Side-chain variants of a minibinder against a fungal thioredoxin domain-containing protein

The site on this thioredoxin domain-containing protein from Dikarya posed a problem of mixed chemistry. Phenylalanines, prolines and leucines lay among acidic residues, polar groups and an arginine, so a binder had to cover nonpolar surface while accommodating groups that normally interact with water. Variants of a 79-residue helical minibinder were compared at this site, each candidate being made from and judged against the reference, the best design up to that point. All structures and binding outcomes described here were computed, and none was measured.

Target sequence: MSGLVDKLKPHKPLHEGAKVPDGTLLKEDNPEQATVDLSKIGGKYIIIGVPGAFTPPCSSHVPGFVEQASQFAEKGIKGIYVVGVNDQFTMAAWKEKLGADKAENVHFLADDTNSFTKQAGMDFDATGLLGGVRSQRYAAIVEDGTVKSVWVEDQAPSVTVTSADNVLKAL

Starting binder sequence: HLPDLAALSDDELFALRDRLIERYRDDEAAWPFFERFESFAAQYDYYKKRGSSKAAAARERLIALIERFYDEVVLPRLQ

Here is the predicted structure of the unmutated complex.
């Protein structure tokens, strides 16, 4: 799936040395206004791309980052940004359902227009699985807007190389 | 057969949603519906708290989505 979608994309997927897309704002707390620009975040941070909020694979993927948020912070990670091609209502409700409000350095961001994910080259046609274009499952360590490491799952439902344990090992 | 969903109370409608999610949670065909069930319910709560006329539209969208779920997921599995 990811390889076929890559052949059709206008943008090269995130890779080591790539810049995080600029000028693509994401929604966090306000359903009507996008305010978060991931390209402007200083220091080391993590971006987690997920194919769909509330799905069983995504709901098994993200808790590891929430539970280990303090360990990531000890390794110098300023924040962990979960990004889905979902509306803000979905992402906010999902954060609450997972009990993730307790982890102040973990953010749930809606890329409802697919602008960030498309420019990052991480979107794919998930019509058969989720009914539309979605984010591939990926994890990226970013420093000052530059990708230092990136892992992408071969299969969107799988959580292997993108797990919190695997990403933490790279720090 | 599907009851008249518009006649359900909010509690009854949300209980139905929860029951459908639980019964079909391992069926991948159902997963796109689960996201949207939660989205429209969250929109309803948001606009209802603010007295917005958009609350009624969000509720109607949730109802329509449950009807589609029955047609696309539930009924084919009863055959």
């Amino acid at each position: 799936m990811s390889g076929l979608v890559d052949k059709l994309k206008p943008h090269k997927p995130l890779h080591e040395g790539a810049k995080v897309p600029d000028g693509t704002l994401l929604k966090e707390d306000n359903p009507e206004q996008a305010t978060v620009d991931l390209s402007k975040i200083g220091g080391k941070y993590i971006i987690i791309g997920v194919p769909g909020a509330f799905t069983p694979p995504c709901s098994s993927h993200v808790p590891g980052f929430v539970e280990q948020a303090s360990q990531f912070a000890e390794k110098g990670i300023k924040g962990i940004y979960v990004v889905g091609v979902n509306d803000q209502f979905t992402m906010a409700a999902w954060k609450e359902k997972l009990g993730a409000d307790k982890a102040e350095n973990v953010h749930f961001l809606a890329d409802d227009t697919n602008s960030f994910t498309k420019q990052a080259g991480m979107d794919f046609d998930a019509t058969g699985l989720l009914g539309g274009v979605r984010s591939q499952r990926y994890a990226a360590i970013v420093e000052d807007g530059t990708v230092k490491s990136v892992w992408v799952e071969d299969q969107a439902p799988s959580v292997t190389v993108t797990s919190a344990d695997n990403v933490l090992k790279a720090l | 057969h599907l009851p008249d969903l518009a006649a359900l109370s909010d509690d009854e409608l949300f209980a139905l949603r929860d029951r459908l999610i639980e019964r079909y949670r391992d069926d991948e065909a159902a997963w796109p519906f689960f996201e949207r069930f939660e989205s429209f319910a969250a929109q309803y709560d948001y606009y209802k708290k603010r007295g917005s006329s958009k609350a009624a539209a969000a509720r109607e969208r949730l109802i329509a989505l449950i009807e589609r779920f029955y047609d696309e997921v539930v009924l084919p599995r009863l055959q």

(1) The first candidate combined R to Y at position 25 with E to D at position 35. In a binder loop, R25 had grazed target P56, while E35, in helix 2, had rested against target G52, hydrogen-bonded to N86 and formed a salt bridge with R134. The candidate ranked higher and became the reference. Y25 packed against P56, and D35 kept both polar links, although binder S39 lost a hydrogen bond to target T90. Either ring packing on proline or the shorter acid could have helped.

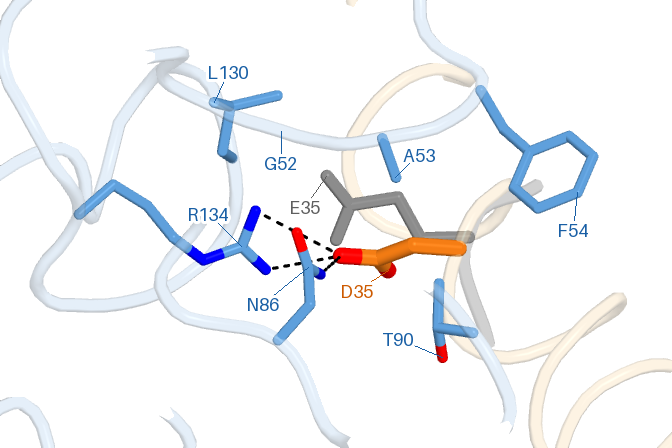
E to D at position 35, with the old side chain gray, the new one orange and target residues, including N86 and R134, blue. In every panel, a dashed line is a polar contact in that particular model; the text goes by what most predictions agree on, which may be fewer bonds.

(2) The swap Y to R at position 46 replaced a helix 2 tyrosine that had covered target P31 and F89 and hydrogen-bonded to target E32. The calculation strongly disfavored it. No reliable bound arrangement emerged, but arginine was plausibly a poor substitute for an aromatic ring on this nonpolar patch.

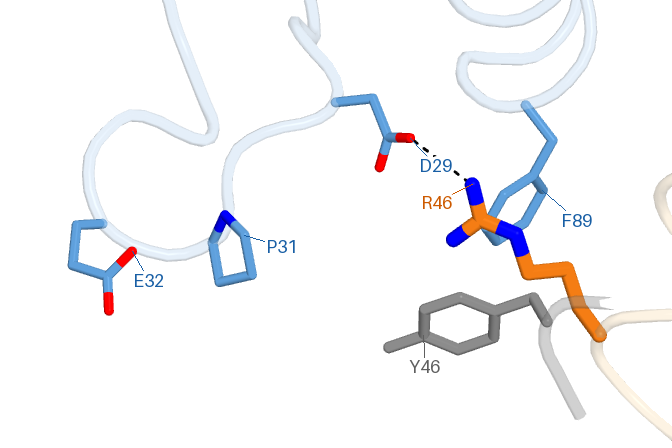
Y to R at position 46, near target P31, E32 and F89.

(3) E to K at position 38 reversed the charge of a helix 2 residue lying against target F54. This candidate ranked far lower. Its placement on the target was uncertain, so contacts could not show why lysine was unsuitable.

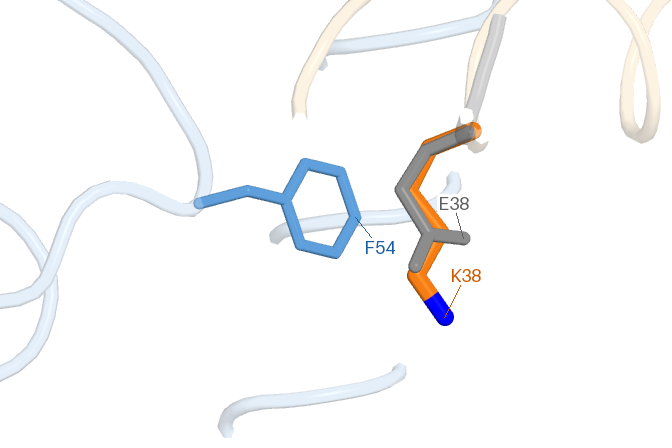
E to K at position 38, beside target F54.

(4) Y to L at position 25 was paired with Y to V at position 46, removing one ring from target P56 and another from target P31, E32 and F89. The pair was heavily disfavored. The complex could not be modelled with confidence; lost aromatic packing was a possible cause, though neither swap was isolated.

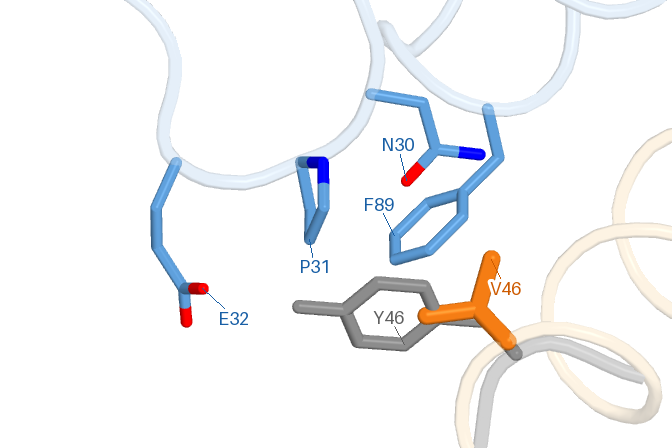
Y to V at position 46, with target N30, P31, E32 and F89.

(5) Y to R at position 25 and E to V at position 38 altered the residues touching target P56 and F54, respectively. The ranking was essentially unchanged, and the reference stayed. R25 only brushed P56, V38 still met F54, and binder W31 gained contact with target L130. Unless the swaps offset each other, neither the tyrosine nor the acid was essential.

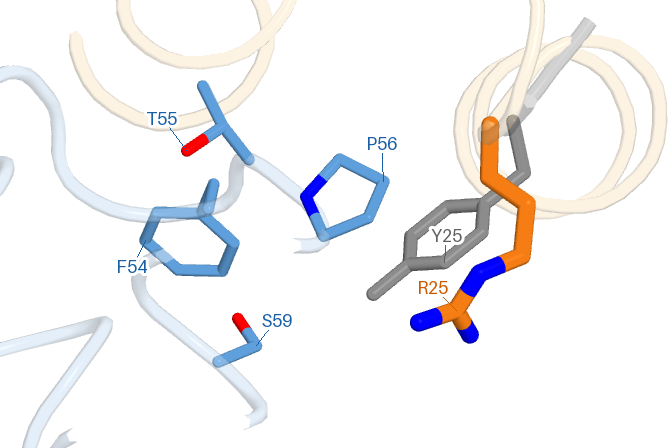
Y to R at position 25, near target F54, T55, P56 and S59.

(6) P to K at position 32 replaced a helix 2 proline that had sat against target L130. The calculation favored this swap, and it was carried forward. K32 reached both L130 and G131, while binder E28 gained contact with target L129 and binder R36 approached the like-charged target R134. Lysine's long aliphatic stem may have packed better, and removing proline may have eased the helix geometry.

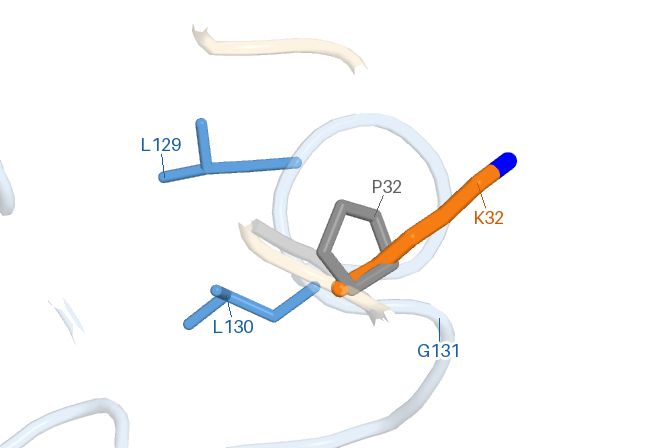
P to K at position 32, alongside target L129, L130 and G131.

(7) This candidate carried Q to M at position 43 and Y to F at position 46, both in helix 2. Both original residues had touched target F89, and Y46 also met target N30. It ranked lower. M43 stayed on F89, and F46 contacted target N30, P31, E32 and F89. Since packing persisted, the loss of polar groups may have mattered, but the contacts did not establish this.

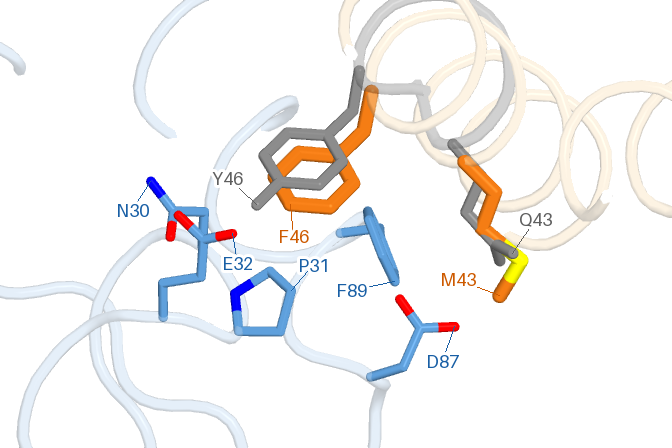
Y to F at position 46 and Q to M at position 43, with target N30, P31, E32 and F89.

(8) In helix 2, F to V at position 34 accompanied A to L at position 42. F34 had leaned on target P56, and A42 on target F89. The candidate fell far below the reference. V34 met target F54 instead, L42 extended to target A93, and binder Y25 gained a hydrogen bond to the F54 backbone, while binder Y46 lost target N30. Crowding by leucine or loss of the ring could have been responsible.

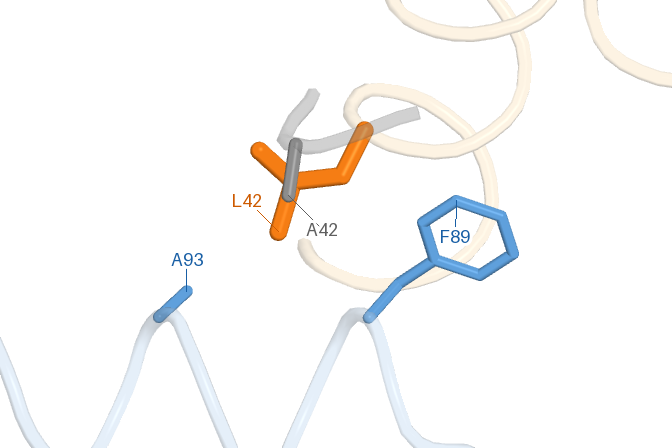
A to L at position 42, facing target F89 and A93.

(9) Q to F at position 43 exchanged a glutamine resting on target F89 for an aromatic residue. It was strongly disfavored by the calculation. F43 touched target D87 and F89, but binder Y46 lost target N30 and binder Y47 lost F89. The rigid ring probably disturbed its neighbors, and it also set nonpolar bulk beside an acid.

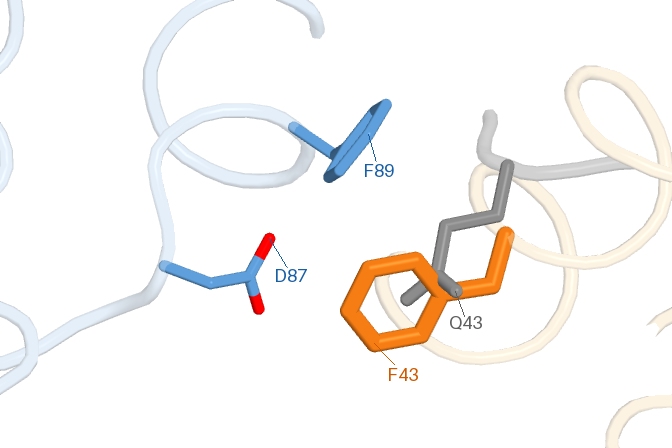
Q to F at position 43, next to target D87 and F89.

(10) D to T at position 35 removed the carboxylate that had bonded to target N86 and R134. The candidate ranked about level and was not adopted. T35 instead hydrogen-bonded to the backbone of target A53, suggesting that another short polar group could compensate for the lost salt bridge.

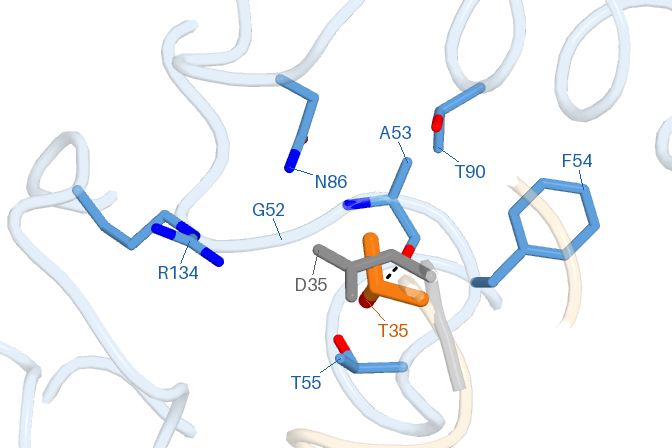
D to T at position 35, among target A53, N86 and R134.

(11) E to G at position 28 and E to Q at position 38 removed two helix 2 acids that had contacted target L129 and F54, respectively. The calculation showed no clear preference, so the reference was retained. G28 scarcely reached L129, Q38 remained on F54, and binder Y46 lost target N30. Neither charge appeared necessary, consistent with their nonpolar partners.

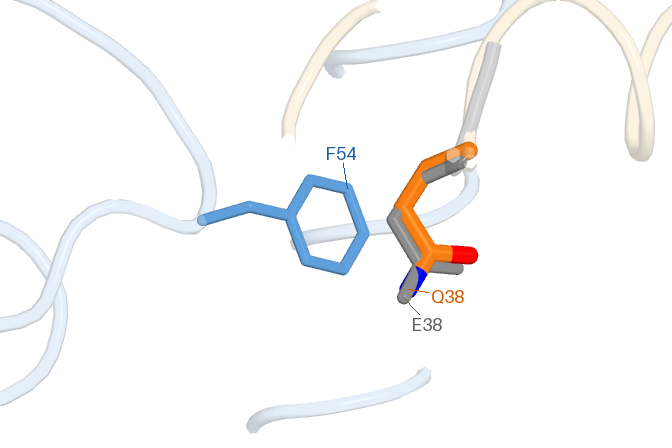
E to Q at position 38, beside target F54.

(12) F to I at position 37, in helix 2, was combined with S to G at position 53, in helix 3. Neither original residue had made persistent contact with the target. This candidate ranked higher and became the reference. The new residues also lacked lasting contacts, so the interface did not explain the gain; an effect on the binder's own fold was possible.

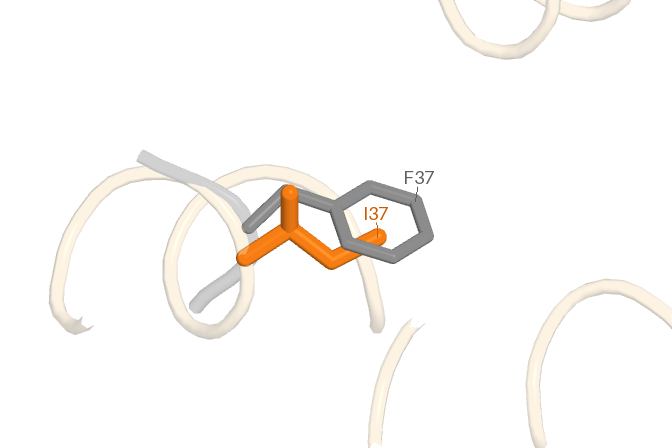
F to I at position 37, with no target residue near enough to be drawn.

(13) R to Q at position 36 was joined by Y to V at position 46. In helix 2, R36 had hydrogen-bonded to the backbone of target G131 near R134, while Y46 had spanned target N30, P31 and F89 and bonded to E32. The pair was disfavored. Q36 held no stable contact, and V46 retained only F89. Any relief of charge repulsion was apparently outweighed by the lost interactions.

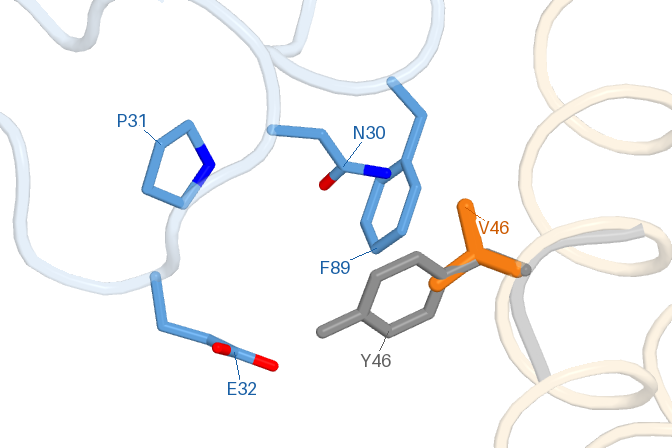
Y to V at position 46, near target N30, P31, E32 and F89.

(14) A to L at position 42 and Y to T at position 46 changed two residues bordering target F89, the tyrosine also reaching target N30, P31 and E32. The candidate ranked far lower. L42 spread across target N30, F89, A92 and A93, whereas T46 kept only F89. Elsewhere, binder F34 moved from target P56 to F54, binder S39 lost its hydrogen bond to target T90, and binder Y47 left F89. These shifts suggested that the helix had been reseated.

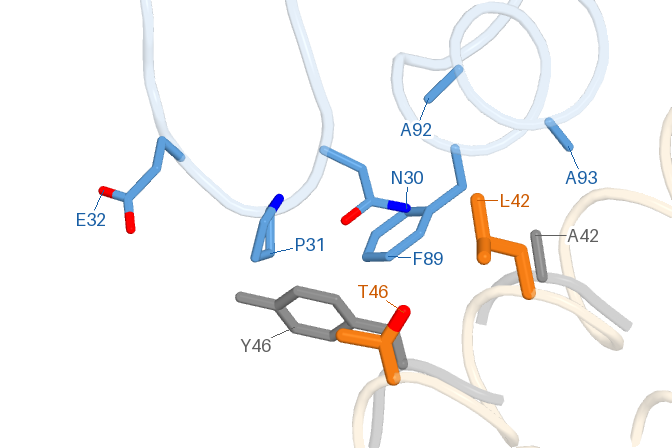
Y to T at position 46 and A to L at position 42, with target N30, F89, A92 and A93.

(15) F to Y at position 34 came with D to N at position 35. F34 had covered target P56, and D35 had engaged target N86 and R134. The calculation disfavored the combination. Y34 stayed on P56, while N35 lost N86 but hydrogen-bonded to R134 and, through its backbone, to target T90. Because neutral threonine had been tolerated, charge loss alone seemed an insufficient explanation; amide geometry or the added hydroxyl may have contributed.

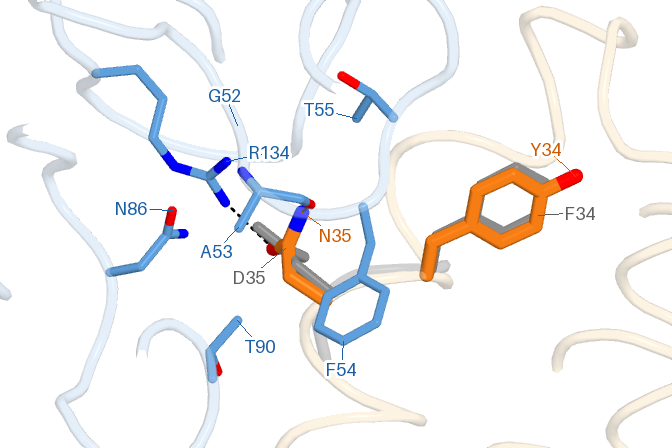
D to N at position 35 and F to Y at position 34, around target N86, T90 and R134.

(16) W to K at position 31 was made together with D to S at position 35. In helix 2, W31 had lain across target P56, P57 and L129, and D35 had bonded to target N86 and R134. This candidate was strongly disfavored. K31 merely skimmed target L129 and L130, S35 made only glancing contacts, and binder Y46 lost its bond to target E32. Losing the broad indole ring was a likely cost, although serine's share could not be separated.

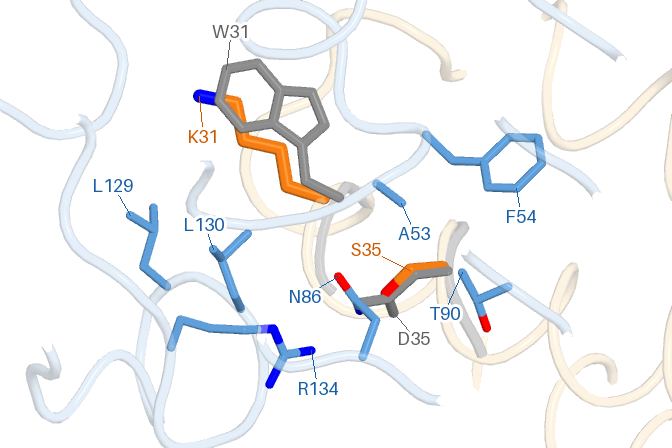
D to S at position 35 and W to K at position 31, with target N86, L129, L130 and R134.

Candidate 12 was the best design overall, ranking far above the start with a confidently predicted interface. It carried R to Y at position 25, P to K at position 32, E to D at position 35, F to I at position 37 and S to G at position 53.

Final binder sequence: HLPDLAALSDDELFALRDRLIERYYDDEAAWKFFDRIESFAAQYDYYKKRGSGKAAAARERLIALIERFYDEVVLPRLQ

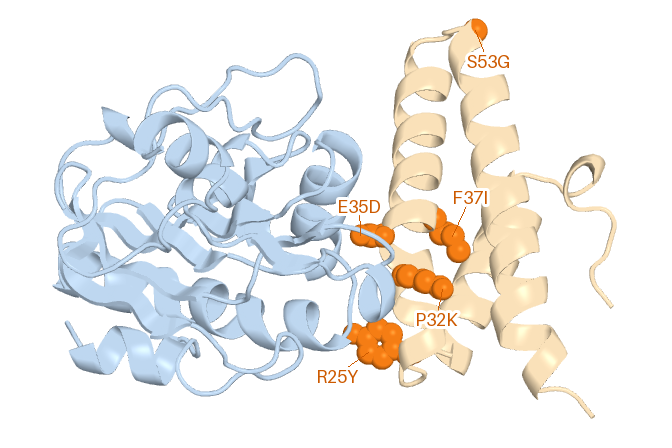
The final complex, with the target pale blue, the binder pale orange and side chains differing from the start as orange spheres.

Overall, the predictions favored a helix with aromatic groups toward both ends of its contact face. Binder W31 and F34 covered the patch around target P56, joined by loop residue Y25, while binder Y46 and Y47 met target F89. Every candidate lacking Y46 ranked lower, suggesting a preference for a ring with a hydrogen-bonding tip. Between these patches, the predictions favored a short polar residue, D or T, at position 35, with binder S39 bonding to target D87 and T90. Lysine was preferred to proline at position 32, and position 38 accepted E or, in paired swaps, V or Q. The calculation argued against K at position 38, F at position 43 and R at position 46 and, on evidence from paired swaps only, against enlarging A42 or removing the rings of W31 and F34.